# Side-chain preferences of a minibinder against a MarR family regulator

The target is a DNA-binding MarR family transcriptional regulator from Actinomycetes: MTDAPLLLYVVKQLELATRARLDAVLKESGVTALQYTALSVLEHRPTMSAADLARASFVRAQSAADLIGALERRGLIERRIDPDSRRRMLISLTAEGRAFLDTYDPRVEELEEQMLADLGPEDRATFRAFLDTARRALS

The starting design is a helical minibinder of 75 residues: MTEFEELLEKLRREYREFKRRLRRGPGRVTRDAALDLADLAALMADAVEGQPVDLSREAKEVAQEALDAAYEALQ

Folding the sequences together gives this model.
Amino acid sequence: MTDAPLLLYVVKQLELATRARLDAVLKESGVTALQYTALSVLEHRPTMSAADLARASFVRAQSAADLIGALERRGLIERRIDPDSRRRMLISLTAEGRAFLDTYDPRVEELEEQMLADLGPEDRATFRAFLDTARRALS
Amino acid sequence: MTEFEELLEKLRREYREFKRRLRRGPGRVTRDAALDLADLAALMADAVEGQPVDLSREAKEVAQEALDAAYEALQ
Repeated sequence: MTDAPLLLYVVKQLELATRARLDAVLKESGVTALQYTALSVLEHRPTMSAADLARASFVRAQSAADLIGALERRGLIERRIDPDSRRRMLISLTAEGRAFLDTYDPRVEELEEQMLADLGPEDRATFRAFLDTARRALS
Repeated sequence: MTEFEELLEKLRREYREFKRRLRRGPGRVTRDAALDLADLAALMADAVEGQPVDLSREAKEVAQEALDAAYEALQ
């Protein structure tokens, strides 16, 4: 017990490892792990403001503008002025963005399976629950 | 420097550059540049809503000015 590193450091190590592996999976696409995360968020929430997307993707606001611009220049998302609020841009996936996710989602799922290979279904459910509990406590 | 201050500095810098290019002619700013500025200004406007008014007045003004400039360029 006393010889084990704090779980904070284990979480940091896991994040670095998953990011490195995700970037490797995405290397030929030119899309970064952070950009892929934003696209995946939009897949589940089809229309979002820039601020909401930044929060859901865990991106600092100043980095969010650069990330959004880069994704649109690749044709993977589109931006429009919110008709109900002229201070808001609304963001959604393009058809090309959906096709990108169709191509890469299976590869990312394979990476997740590699990460969880030694865990059975109940252990995976418990792992998710513990991660969600910890995330909410810090939110 | 706080995240709020970093965002404001980025907005000021990008807006200043946008204005500089626009003074050289309307064709010197692209649609993408205008949309990028609009996004940045909208992010600043969102960040302002979480701040006391006396700490955020300038940021709100700069955000509104940048939004107006970006939208005019998109017309």

The site on the target includes a helical surface, where A50, A51, A61, A64 and A65 lie among polar residues such as R55, Q62, D66, E72 and R73. Strands contribute R79, I81 and M89, and loops add R60, R86, R87 and R88.

All structures here come from a model, and the effects on binding are computed from them rather than measured. Each trial makes one swap in the baseline, the best design up to that point.

## Charged and polar positions across the helices

Trial 1 makes the swap E3→Q in binder helix 1. The model cannot place the starting design reliably, so the glutamate has no assignable partners. The variant scores below the baseline and is set aside. Its placement is also uncertain, and contacts cannot explain the loss, though removing an acid may be costly against an arginine-rich site.

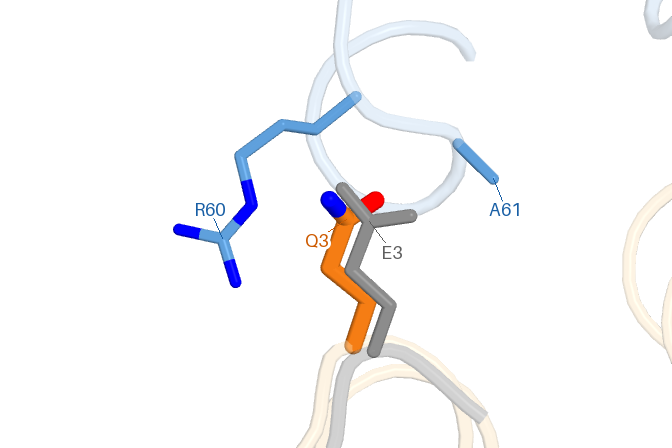
Binder E3→Q near target R60 and A61, with the old side chain gray, the new one orange and target residues blue. The close-ups each come from a single predicted structure, whose polar contacts are dashed; the text counts only contacts that most of the models share.

Trial 2 replaces an acid in helix 2 with an amide, D46→Q, again with the original contacts unknown. The result is a predicted loss. No dependable binding mode emerges, so weaker attraction to the target is only a conjecture.

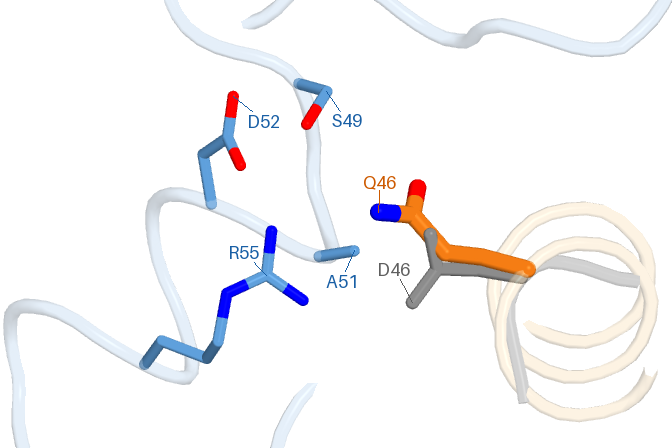
Binder D46→Q with target S49, A51, D52 and R55.

In trial 3, Q64→E adds a negative charge to helix 3, where the glutamine's partners are likewise undefined. The swap is expected to enhance affinity and is carried forward. The complex is now modelled with confidence, and binder E64 lies against target R87 in a salt bridge. Since the two side chains are nearly the same size, the charge is probably what helps settle the binder on this loop.

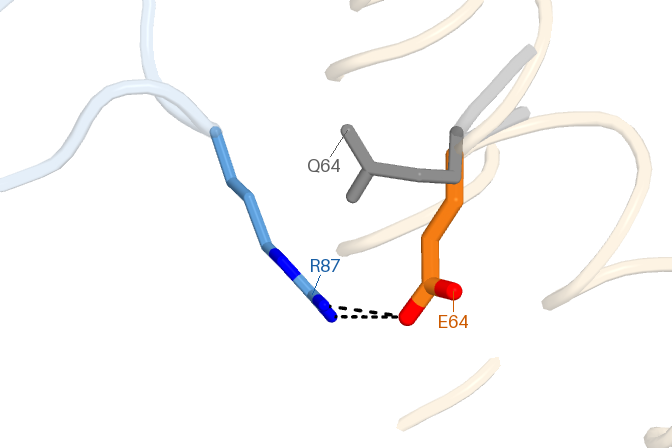
Binder Q64→E with target R87.

## The arginine loop and the surface around target Q62

Trial 4 introduces A42→E in helix 2, where the alanine only grazes target R87. The variant scores about level with the baseline and is not kept. The glutamate reaches target R88 and M89, hydrogen bonding to the M89 backbone. Meanwhile, binder D68 moves its salt bridge from target R86 to R87, and binder Y71 moves its hydrogen bond from the backbone of target R86 to that of R88. Gains and losses may cancel in this rearrangement.

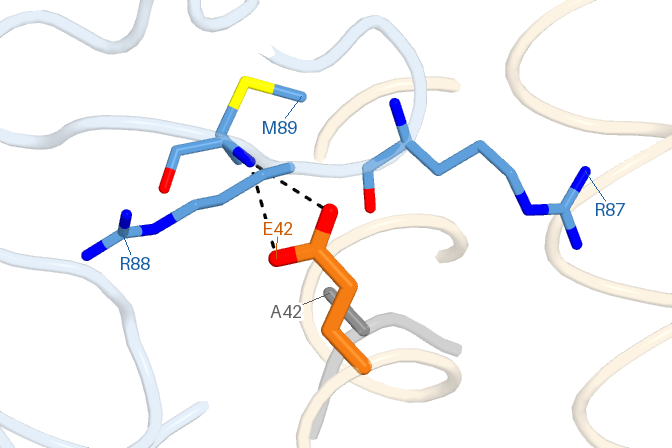
Binder A42→E with target R87, R88 and M89.

Binder L7, in helix 1, rests against target A61 and Q62, and trial 5 makes it aromatic with L7→Y. By the model, this variant is far less likely to bind. It no longer has a well-defined position on the target, which suggests that the larger, rigid ring fits poorly in leucine's space.

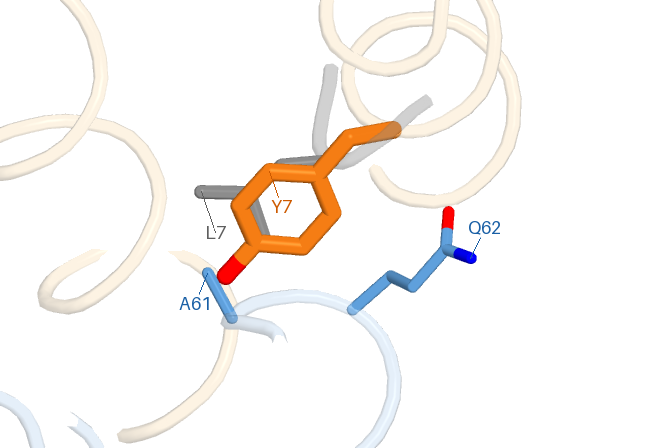
Binder L7→Y with target A61 and Q62.

Trial 6 applies A45→F to a helix 2 alanine that has no consistent contact with the target. The predicted gain is large, and F45 joins E64 in the baseline. The ring lies against target R87, while target R86 gains a salt bridge with binder E64 and contact with binder L67. An aromatic face suits arginine's long chain and flat charged end, so the phenylalanine may fill unused space and steady the loop against helix 3.

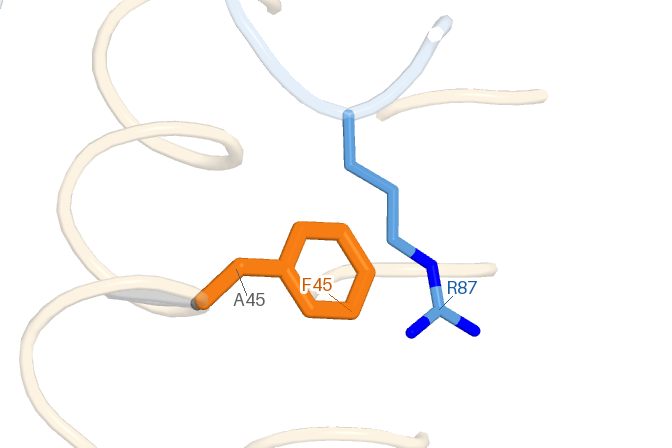
Binder A45→F with target R87.

In helix 1, binder K10 contacts target Q62 and forms a salt bridge with target D66. Trial 7 substitutes an uncharged chain of similar length, K10→M, which is computed to be strongly unfavorable. Methionine still meets Q62, and binder L43 gains contact with target A61, but the salt bridge is gone. The lysine's charge thus appears to matter more than its packing.

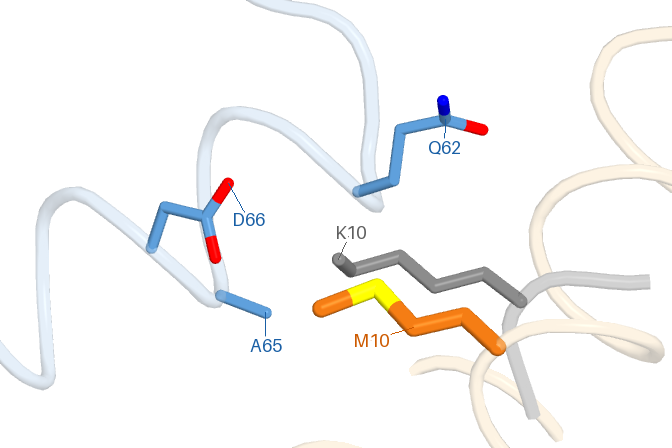
Binder K10→M with target Q62, A65 and D66.

Trial 8, K10→S, puts a small polar residue in place of the same partner of target Q62 and D66. It scores below the baseline, though by less than methionine does. Serine only brushes Q62, and binder E6 loses its hydrogen bond to that residue. Both replacements give up the bridge to D66, the likely shared cause, but the contacts do not explain why methionine fares worse.

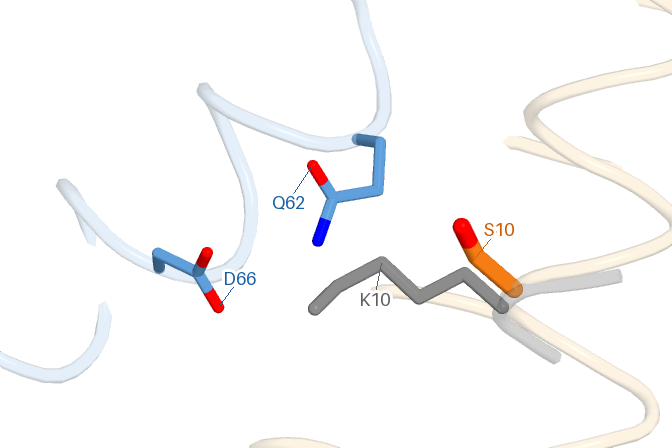
Binder K10→S with target Q62 and D66.

## Helix 2 beside target M89

Trial 9 repeats A42→E on the baseline containing F45, where the alanine now sits against target R88. Here the swap is expected to reduce affinity. Yet the glutamate hydrogen bonds to target S49 and the backbones of A50, A51 and M89, and also contacts R87 and R88. Enclosing a carboxylate without a salt bridge may cost as much in lost hydration as such bonds return, or more, which would fit the lack of benefit on either baseline.

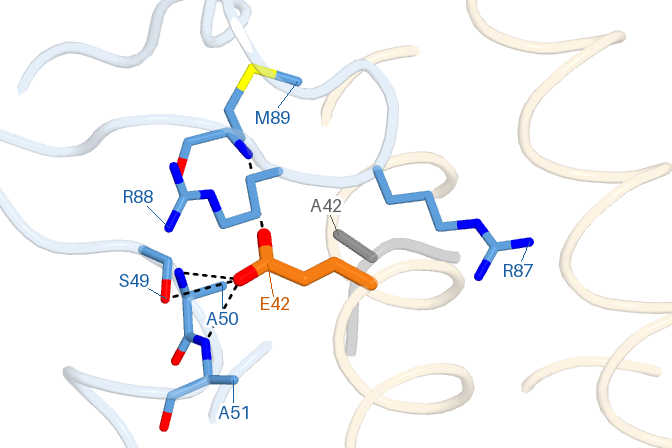
Binder A42→E with target S49, A50, A51, R87, R88 and M89.

One helical turn away, binder A38 makes glancing contact with target M89, and trial 10 enlarges it with A38→I. The model rates the variant less likely to bind. Isoleucine does make fuller contact with M89, so the contacts leave the loss unexplained. One possibility is that a β-branched residue suits this helix less well than alanine.

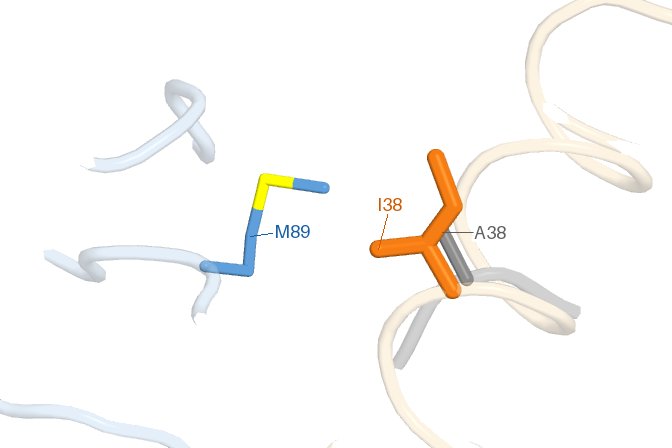
Binder A38→I with target M89.

## Charges facing target R60, R73 and R79

Trial 11 reverses a charge in helix 1 with E6→K, replacing a glutamate that forms a salt bridge with target R60 and a hydrogen bond with target Q62. Predicted binding is essentially unchanged, and the baseline stands. The lysine touches Q62 and sits near the like charge of R60. Binder E3 trades its hydrogen bond to the target A61 backbone for one to Q62, which may compensate.

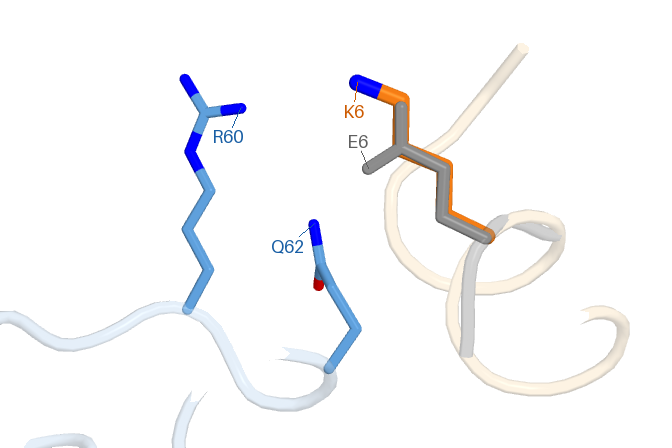
Binder E6→K with target R60 and Q62.

Binder D39, in helix 2, forms a salt bridge with target R79. Trial 12 makes the swap D39→T, which scores above the baseline and is adopted. Threonine holds R79 through a hydrogen bond and adds contact with target A65, although binder E3 loses its bond to the target A61 backbone and binder Y71 releases target R86. With both a hydroxyl and a methyl group, threonine probably suits this partly polar, partly nonpolar spot better than a full charge does.

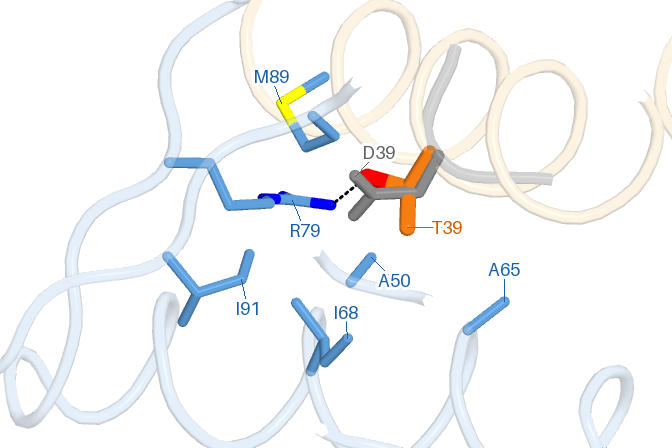
Binder D39→T with target A50, A65, I68, R79, M89 and I91.

Trial 13 tests D32→K in helix 2, where the aspartate lies close to another acid, target E72. The swap is computed to be roughly neutral and is not retained. Lysine reaches target G69 and R73, and binder E3 regains its bond to the target A61 backbone. However, the new positive charge lies near target R73 and R79, so one repulsion seems to replace another.

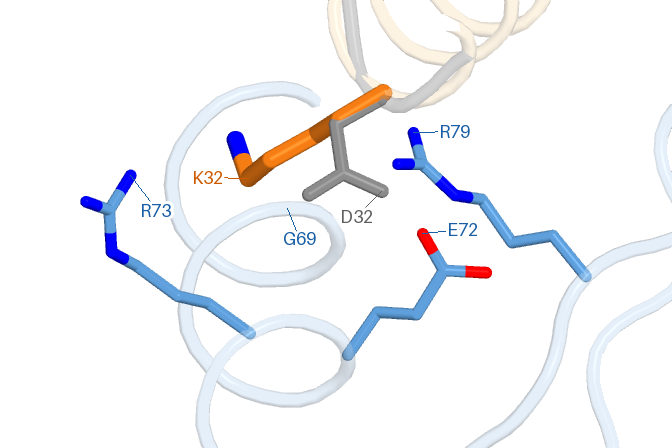
Binder D32→K with target G69, E72, R73 and R79.

On the same helix, binder D36 forms salt bridges with target R73 and R79. Trial 14 exchanges it for a bulky aromatic, D36→W, and a large predicted loss follows. Tryptophan lies against target A65 and D66, leaving binder D32 to pair with target R79. The added surface apparently cannot replace an acid positioned between the arginines.

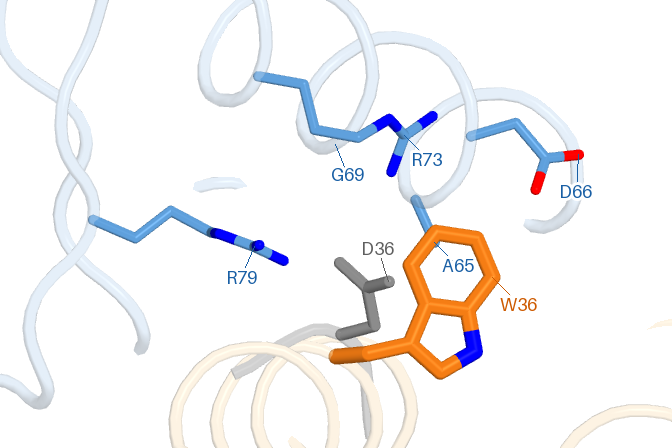
Binder D36→W with target A65, D66, G69, R73 and R79.

## Helix 1 against target A61 and Q62

Trial 15, L7→K, puts a flexible, charged chain in place of the leucine that covers target A61 and Q62. It is computed to be unfavorable. Lysine keeps only the A61 contact, while binder E3 loses its packing against target R60 and binder E6 its hydrogen bond to Q62. The leucine may therefore help position its polar neighbors.

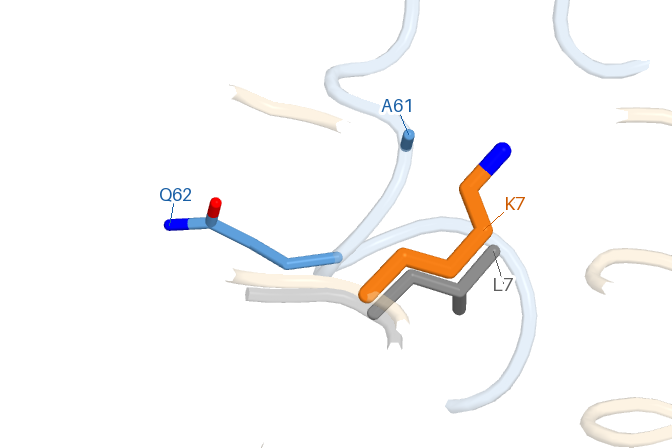
Binder L7→K with target A61 and Q62.

Trial 16 returns to L7→Y, now with F45 and T39 present and the leucine still against target A61 and Q62. The variant scores below the baseline, a milder loss than in trial 5. Tyrosine preserves both contacts, but binder E6 loses its links to target R60 and Q62, while binder Y71 regains target R86. Because E6 itself tolerates replacement, the ring more likely disturbs the seating of helix 1 as a whole.

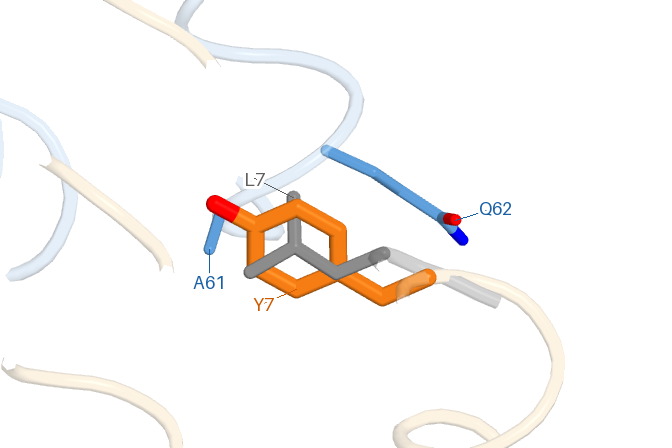
Binder L7→Y with target A61 and Q62.

## The interface as a whole

The best design carries Q64→E, A45→F and D39→T, scores far above the start and has a confidently modelled interface: MTEFEELLEKLRREYREFKRRLRRGPGRVTRDAALDLATLAALMFDAVEGQPVDLSREAKEVAEEALDAAYEALQ

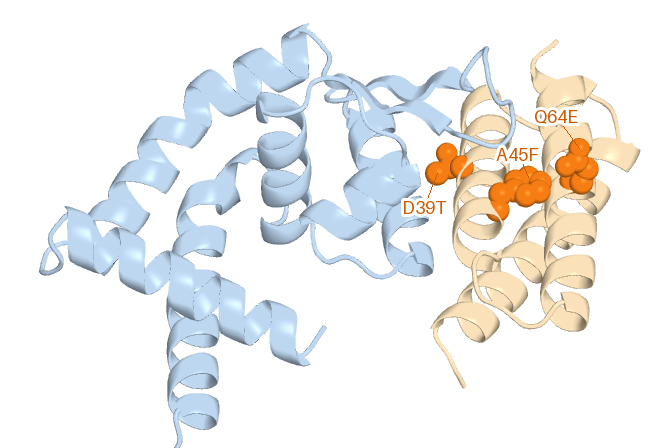
The whole final complex, with the target pale blue, the binder pale orange and side chains that differ from the start as orange spheres.

The predictions favor a binder that meets this target's arginines with well-placed acids and its alanines with nonpolar side chains. On helix 2, binder D36 pairs with target R73 and R79, and binder D46 with target R55. Binder L40 and L43 together cover target A50, A51, A64 and A65, though no trial varies either leucine. Position 39 favors the small, neutral threonine over aspartate. At the target's R86 and R87 loop, the model prefers an aromatic ring at binder position 45 and an acid at 64. On helix 1, it favors an acid at 3 for target R60, leucine at 7 for target A61 and Q62, and lysine at 10 for target D66.

The predictions argue against removing the charges at binder positions 3, 10, 36 and 46, and against tyrosine or lysine at 7. Alanine is preferred to isoleucine at 38 and does at least as well as glutamate at 42, so extra contacts alone do not signal a better design. Reversing the charge at 6 or 32 is tolerated but brings no predicted gain.